# Mutations in a minibinder against ribosomal protein bS6

The starting design is a helical minibinder of 79 residues, modelled against the small ribosomal subunit protein bS6.

Target sequence: MATTKYEVTYIIKPDIDEDNKKALVENYDKVIADNGGTMVESKDWGKRRFAYEIDKYREGTYHIMTFTADNADAVNEFSRLSKIDNAILRSMTVKLDK

Starting design: SSYFSKEERKEYTRIIMAIVLALTDVEGILTRRELMKLFLEEMKSKIKKAVEKFAKLNKIEVSLEELMKFAEEVIKEEQ

Predicted structure:
């Protein structure tokens, strides 16, 4: 089983307060770790303005997790949880070259 | 070898991810090559203005031309 590097980018709603944002980010970092991922970087990429609205939001906070894993379990669990999380506008996962 | 440094490849991939993610819902896991194909296809249809606006609004110092060149290079890297 080859180790794969994944990069997950997700957008957090801009009206979340800082304490709740911190807790949210820590929770998703833990989801990765609990599901076989080894975190390489968990980066607050910052609040960005969208060229076009997402729903009614004109901006959002981008967060980027880069991690390695031997399978897709961590990515799949992140995807499942983030899709039902009201604080997450969108997310995307890319397989990176090692 | 690539015309782009390792740090440029990391940075430009993140910028392209951010732009694509803001414009469309993406299902499943993409390879970097698939991401670049999606970016270039969206660019041809409606996205040039969106790329320029996103970069300007967020003070990202990269040109549309550089992003397109990077995306094309990633697509061509395989065979």

Binder helix 1 lies across the target's β-sheet, with Arg14 forming salt bridges to target Glu7 and Glu41, and Leu21 resting among target Thr9, Ile11, Arg90, Ser91 and Met92. The following loop and the start of helix 2 make backbone hydrogen bonds with target Thr93 and Lys95. Helix 3 meets the target segment from Arg48 to Tyr52.

All structures and effects on binding are computed, not measured. Each variant is made from, and compared with, the best design so far, called the parent.

## 1. Arg14 to Ser, Leu23 to Tyr, Thr24 to Glu

This variant scores far above the starting design and becomes the parent. Ser14 in helix 1 keeps only a hydrogen bond to target Glu7, giving up arginine's salt bridges. Tyr23 adds target Ala51 to leucine's contact with Tyr52. In the loop, Glu24 makes a backbone hydrogen bond to target Arg90, which threonine only grazed. Binder Asp25 loses its salt bridge to that arginine, while binder Phe54 gains contact with target Arg49 and Phe50. This comparison cannot assign the gain to any one mutation.

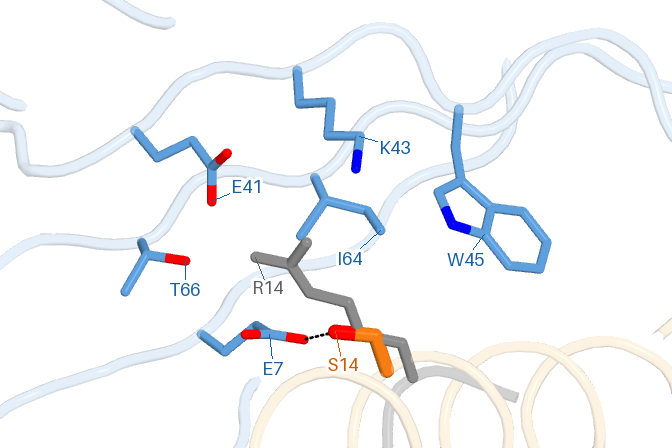
Arg14 to Ser near target Glu7, Glu41 and Thr66, with the old side chain in gray, the new one in orange and target residues in blue. In every panel, a dashed line is a polar contact in that particular model; a bond that most other predictions lack is treated as absent in the text.

## 2. Ile47 to Lys

The mutation is expected to help and is carried forward. Ile47 in helix 3 only brushes target Tyr52, and lysine has no lasting target contact, although binder Phe54 now also reaches target Arg48. Lysine may suit a partly exposed position or let the helix settle differently, but its own contacts do not explain the gain.

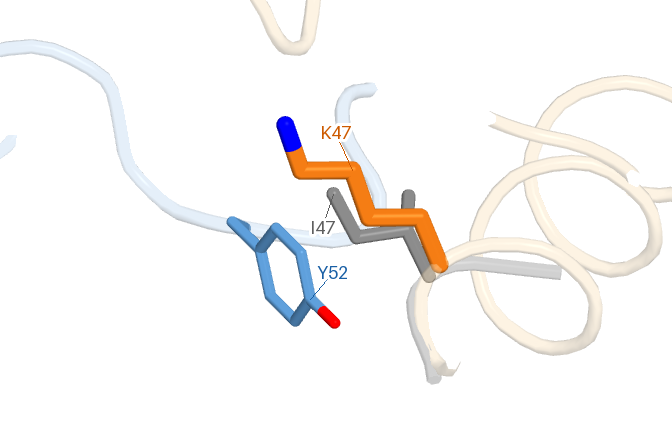
Ile47 to Lys beside target Tyr52.

## 3. Ala22 to Phe

The result is a poorer predicted binder, and Ala22 stays. Both residues make a backbone hydrogen bond from helix 1 to target Arg90, and the ring adds contacts with target Phe50, Ala51, Tyr52 and Ile54. More contact is not necessarily a better fit: the large side chain may crowd this target loop.

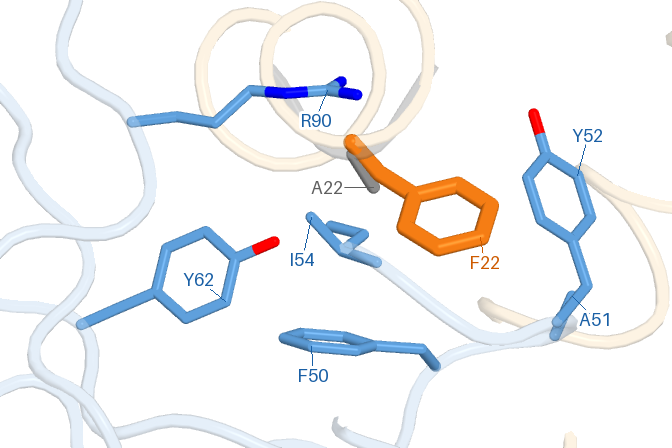
Ala22 to Phe with target Phe50, Ala51, Tyr52, Ile54 and Arg90.

## 4. Met17 to Asp, Arg32 to Gln

Together these mutations score below the parent and are dropped. Met17 in helix 1 lies against target Glu7, Met92 and Val94. Aspartate keeps Met92 and hydrogen-bonds to target Thr9, but loses Val94 and places a negative charge near Glu7. Gln32 preserves arginine's backbone bond to target Lys95 and its contact with Leu96. Charge repulsion and lost hydrophobic contact at position 17 are therefore the likelier cause.

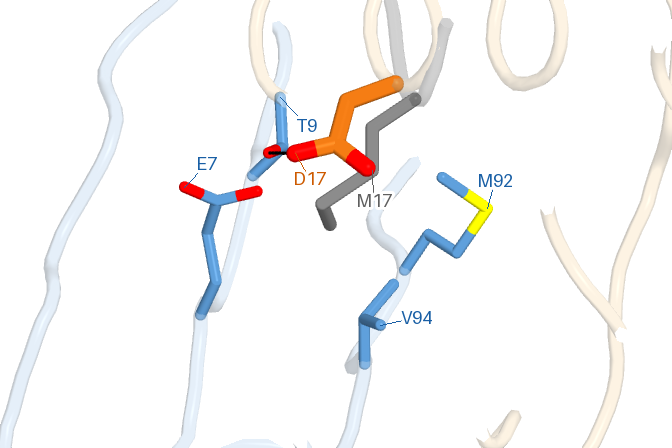
Met17 to Asp among target Glu7, Thr9, Met92 and Val94.

## 5. Glu24 to Gln, Glu78 to Ala

The variant scores level with the parent, which is retained. In this comparison, glutamate and glutamine at position 24 both make only marginal contact with target Arg90. Position 78 in helix 4 stays clear of the target with either residue. Neither negative charge appears essential.

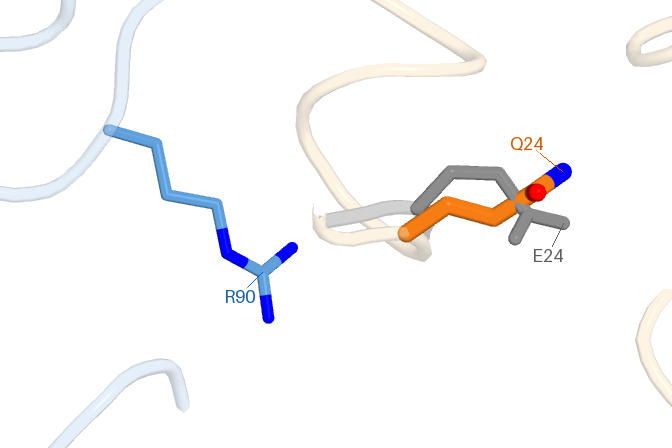
Glu24 to Gln near target Arg90.

## 6. Leu35 to Gly, Glu78 to Phe

This pair is expected to hurt and is not kept. Leu35 in helix 2 covers target Met92 and Val94, whereas glycine leaves them without that partner, and binder Met17 loses contact with target Glu7. Phe78 merely skims target Lys98. The loss probably comes from uncovering a hydrophobic patch, perhaps compounded by glycine weakening the helix.

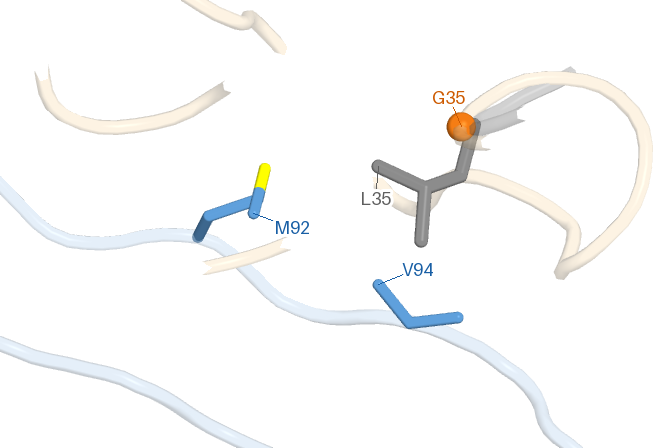
Leu35 to Gly opposite target Met92 and Val94.

## 7. Ser14 to Arg, Tyr23 to Leu

Restoring these two starting residues gives a better predicted binder, which becomes the parent. Arg14 replaces serine's hydrogen bond with salt bridges to target Glu7 and Glu41, a hydrogen bond to Thr66, and packing against Trp45 and Ile64. Leu23 keeps target Tyr52 but gives up Ala51. A long, positive side chain plausibly suits the acidic patch at position 14, though the two reversions are not separated. The result also suggests that Glu24, the remaining mutation from variant 1, drove that earlier gain.

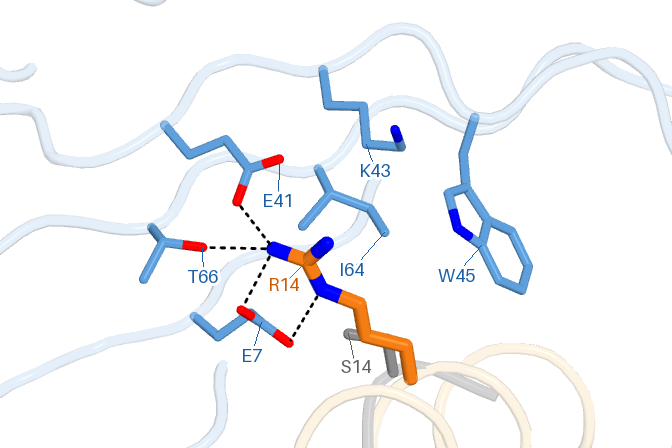
Ser14 to Arg with target Glu7, Glu41, Trp45, Ile64 and Thr66.

## 8. Ala18 to Gly

Predicted binding is essentially unchanged, so Ala18 remains. Glycine keeps the backbone hydrogen bond from helix 1 to target Tyr62 but loses the methyl group's contact with target Trp45 and Tyr62. That small nonpolar contact seems to contribute little.

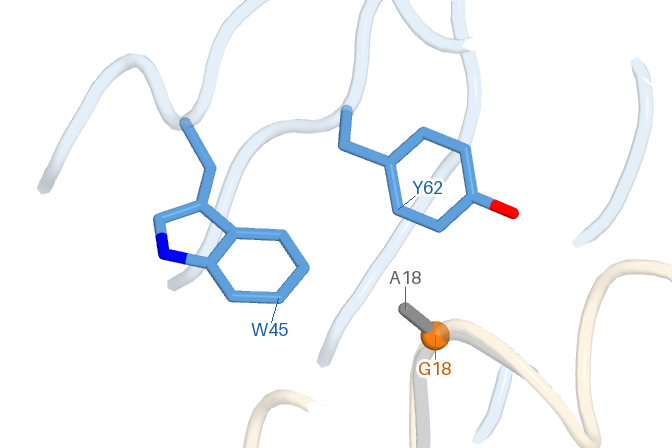
Ala18 to Gly beside target Trp45 and Tyr62.

## 9. Leu23 to Tyr, Leu30 to Thr

The combination scores below the parent and is discarded. Tyr23 keeps target Tyr52 and adds packing and a hydrogen bond at target Ala51. In the loop, Thr30 retains the backbone bonds to target Thr93 and Lys95 and touches Val94, while binder Leu35 loses Val94. Threonine may displace a better hydrophobic partner, or tyrosine may fit less well than leucine, as variant 7 would also allow.

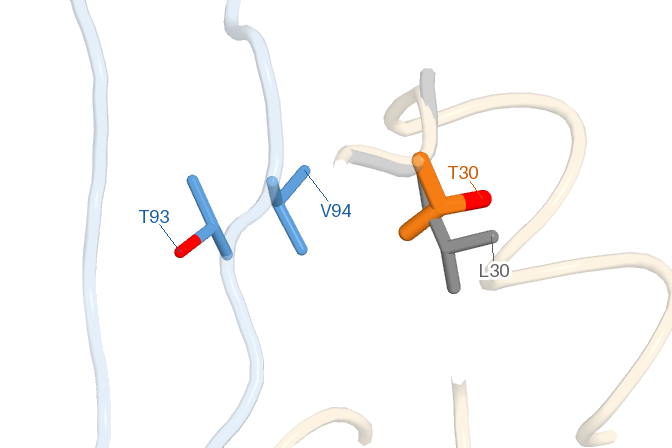
Leu30 to Thr next to target Thr93 and Val94.

## 10. Asp25 to Glu, Leu30 to Arg

These loop mutations are expected neither to help nor to hurt, and the parent stands. The longer Glu25 rests against target Arg90, which aspartate hardly reaches. Arg30 makes the same backbone bonds as leucine to target Thr93 and Lys95. Position 30 appears to bind through its main chain, which would explain why such a different side chain is tolerated.

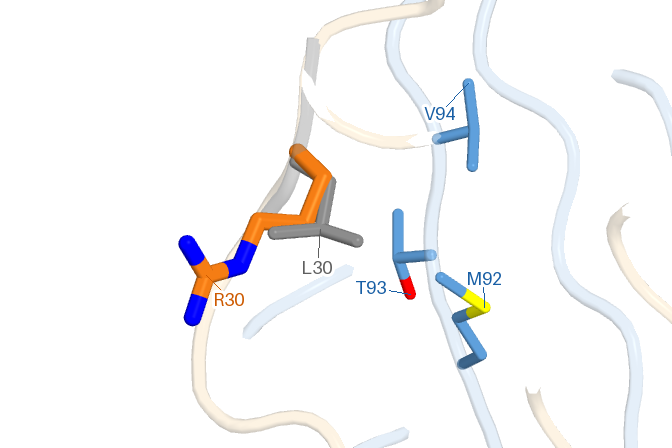
Leu30 to Arg along target Met92, Thr93 and Val94.

## 11. Arg14 to Tyr, Ala22 to Pro, Glu24 to Met

The triple mutant is a poorer predicted binder and is set aside. Tyr14 preserves the packing against target Glu7, Trp45 and Ile64 and hydrogen-bonds to Glu41 and Thr66, but cannot form salt bridges. Pro22 and Met24 both keep their backbone bonds to target Arg90. Proline also touches target Phe50, which binder Phe54 no longer does. Lost charge pairing and proline strain in helix 1 are both plausible causes.

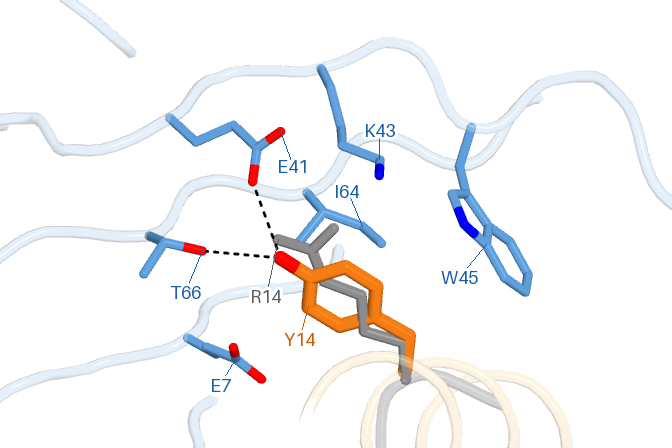
Arg14 to Tyr with target Glu7, Glu41, Trp45, Ile64 and Thr66.

## 12. Ala22 to Ser, Arg32 to Leu, Leu57 to Trp

This variant scores about the same as the parent and is not adopted. Ser22, still small, keeps the backbone bond to target Arg90. Leu32 keeps its backbone bond to target Lys95 and adds contact with Val94. In helix 3, Trp57 spreads over target Arg49, Phe50 and Ala51 but loses leucine's backbone bond to Arg49. Binder Phe54 exchanges target Phe50 for Tyr62, and binder Lys53 leaves target Ala51, so gains and losses may cancel.

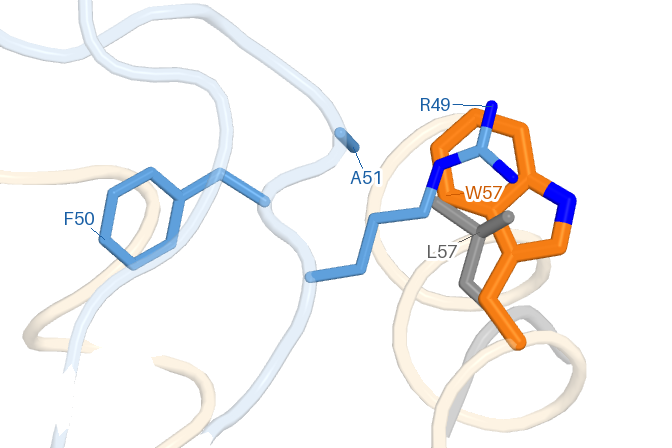
Leu57 to Trp against target Arg49, Phe50 and Ala51.

## 13. Leu23 to Ala, Leu35 to Ser, Phe54 to Asn

With these mutations the design scores far below the parent, and none is kept. Ala23 loses target Tyr52, and Ser35 scarcely reaches target Met92 and Val94. In helix 3, Asn54 trades the ring's packing against target Arg48, Arg49 and Phe50 for a hydrogen bond to the Arg49 backbone. Binder Met17 also loses target Glu7. Removing hydrophobic bulk from three helices at once probably explains the large drop, though each mutation's share is unknown.

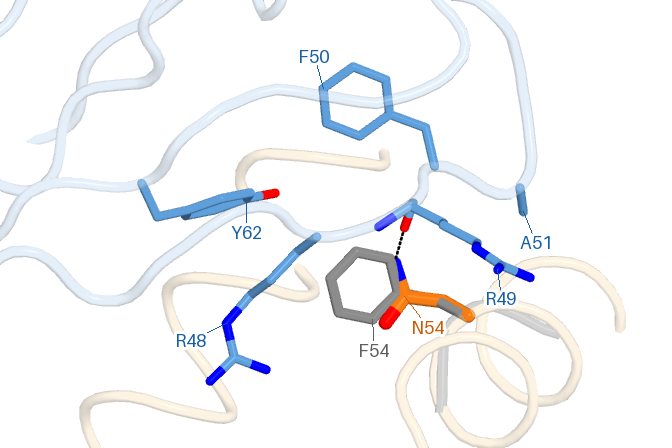
Phe54 to Asn near target Arg48, Arg49 and Phe50.

## 14. Met17 to Ile, Ala50 to Tyr, Asn58 to Trp

No clear change in predicted binding follows, and the parent is kept. Ile17 retains target Val94 and gains Thr9 while losing Glu7 and Met92. In helix 3, Tyr50 contacts target Tyr52 as alanine did, and Trp58 adds target Tyr62 to asparagine's contacts with Arg48 and Arg49. Binder Phe54 shifts from those arginines toward target Ala51, and binder Arg32 gains a salt bridge to target Asp97. The larger rings seem to redistribute contact without net benefit.

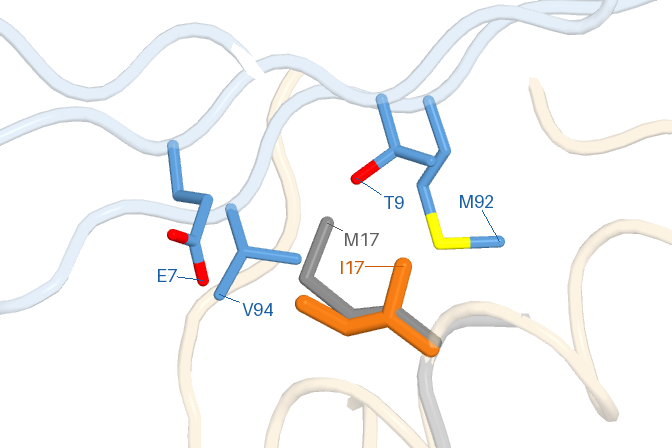
Met17 to Ile among target Glu7, Thr9, Met92 and Val94.

## 15. Lys53 to Arg

Arginine scores on a par with lysine, so Lys53 stays. Both reach from helix 3 to target Ala51. Arginine also brings its positive charge near target Arg49, with no evident penalty, perhaps because water screens the charges.

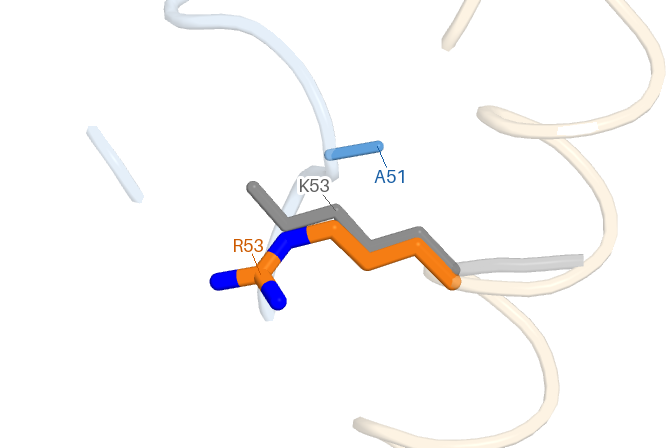
Lys53 to Arg beside target Ala51.

## 16. Lys10 to Arg, Ile15 to Met

The expected effect of these helix 1 mutations is neutral, and neither is carried forward. Arg10 makes only slight contact with target Glu41, where lysine formed a salt bridge. Met15 lies against target Trp45 as isoleucine did, and binder Phe54 loses target Phe50. The Lys10 salt bridge appears dispensable, possibly because binder Arg14 also pairs with Glu41.

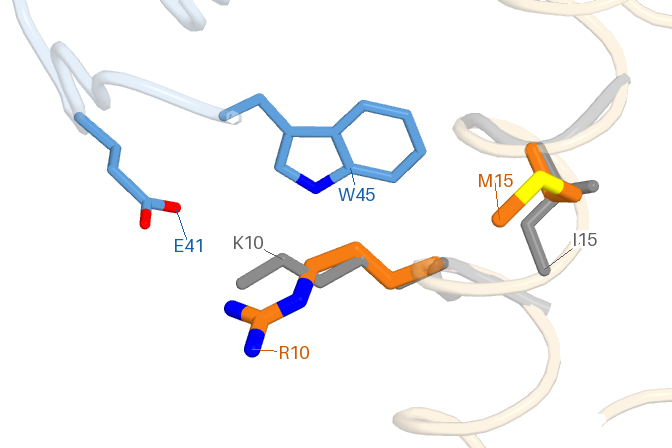
Ile15 to Met and Lys10 to Arg, with target Trp45 and Glu41.

## The best design and what bS6 favors

The best design is variant 7, which differs from the start only by Thr24 to Glu and Ile47 to Lys. It scores far above the starting design, and its interface is predicted with confidence.

Best design: SSYFSKEERKEYTRIIMAIVLALEDVEGILTRRELMKLFLEEMKSKKKKAVEKFAKLNKIEVSLEELMKFAEEVIKEEQ

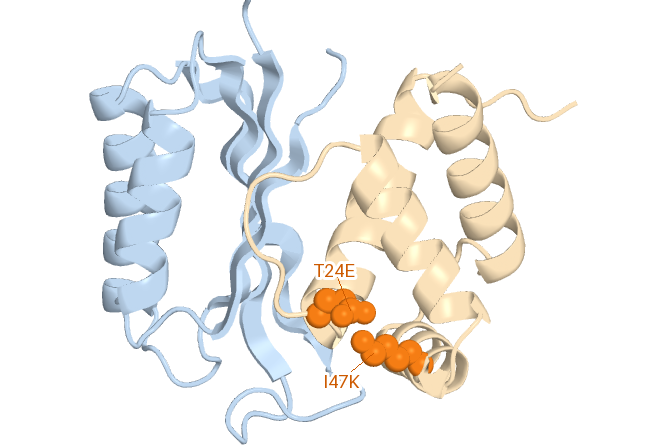
The whole final complex, with the target in pale blue, the binder in pale orange and side chains that differ from the start as orange spheres.

The predictions favor a hydrophobic center flanked by polar contacts. Binder Met17, Val20, Leu21, Val26 and Leu35 surround target Met92, with Met17 and Leu35 also covering Val94. Binder Leu23 meets target Tyr52, and Phe54 lies against target Arg48 to Phe50. Among these positions, 20, 21 and 26 are untested, and the evidence for the others comes from combined mutations.

At position 14 the predictions favor arginine, facing target Glu7 and Glu41. Position 22 suits a small residue such as alanine or serine. Glutamate or glutamine serves at position 24 near target Arg90, and lysine is preferred to isoleucine at position 47. Positions 30 and 32 pair with the target strand through their backbones and accept some very different side chains.

The features to avoid are those of the poorer predicted binders: an acid at position 17, phenylalanine or proline at 22, tyrosine at 23 combined with threonine at 30, and small or polar replacements for Leu23, Leu35 and Phe54. Extra aromatic bulk along helix 3 brings no predicted gain.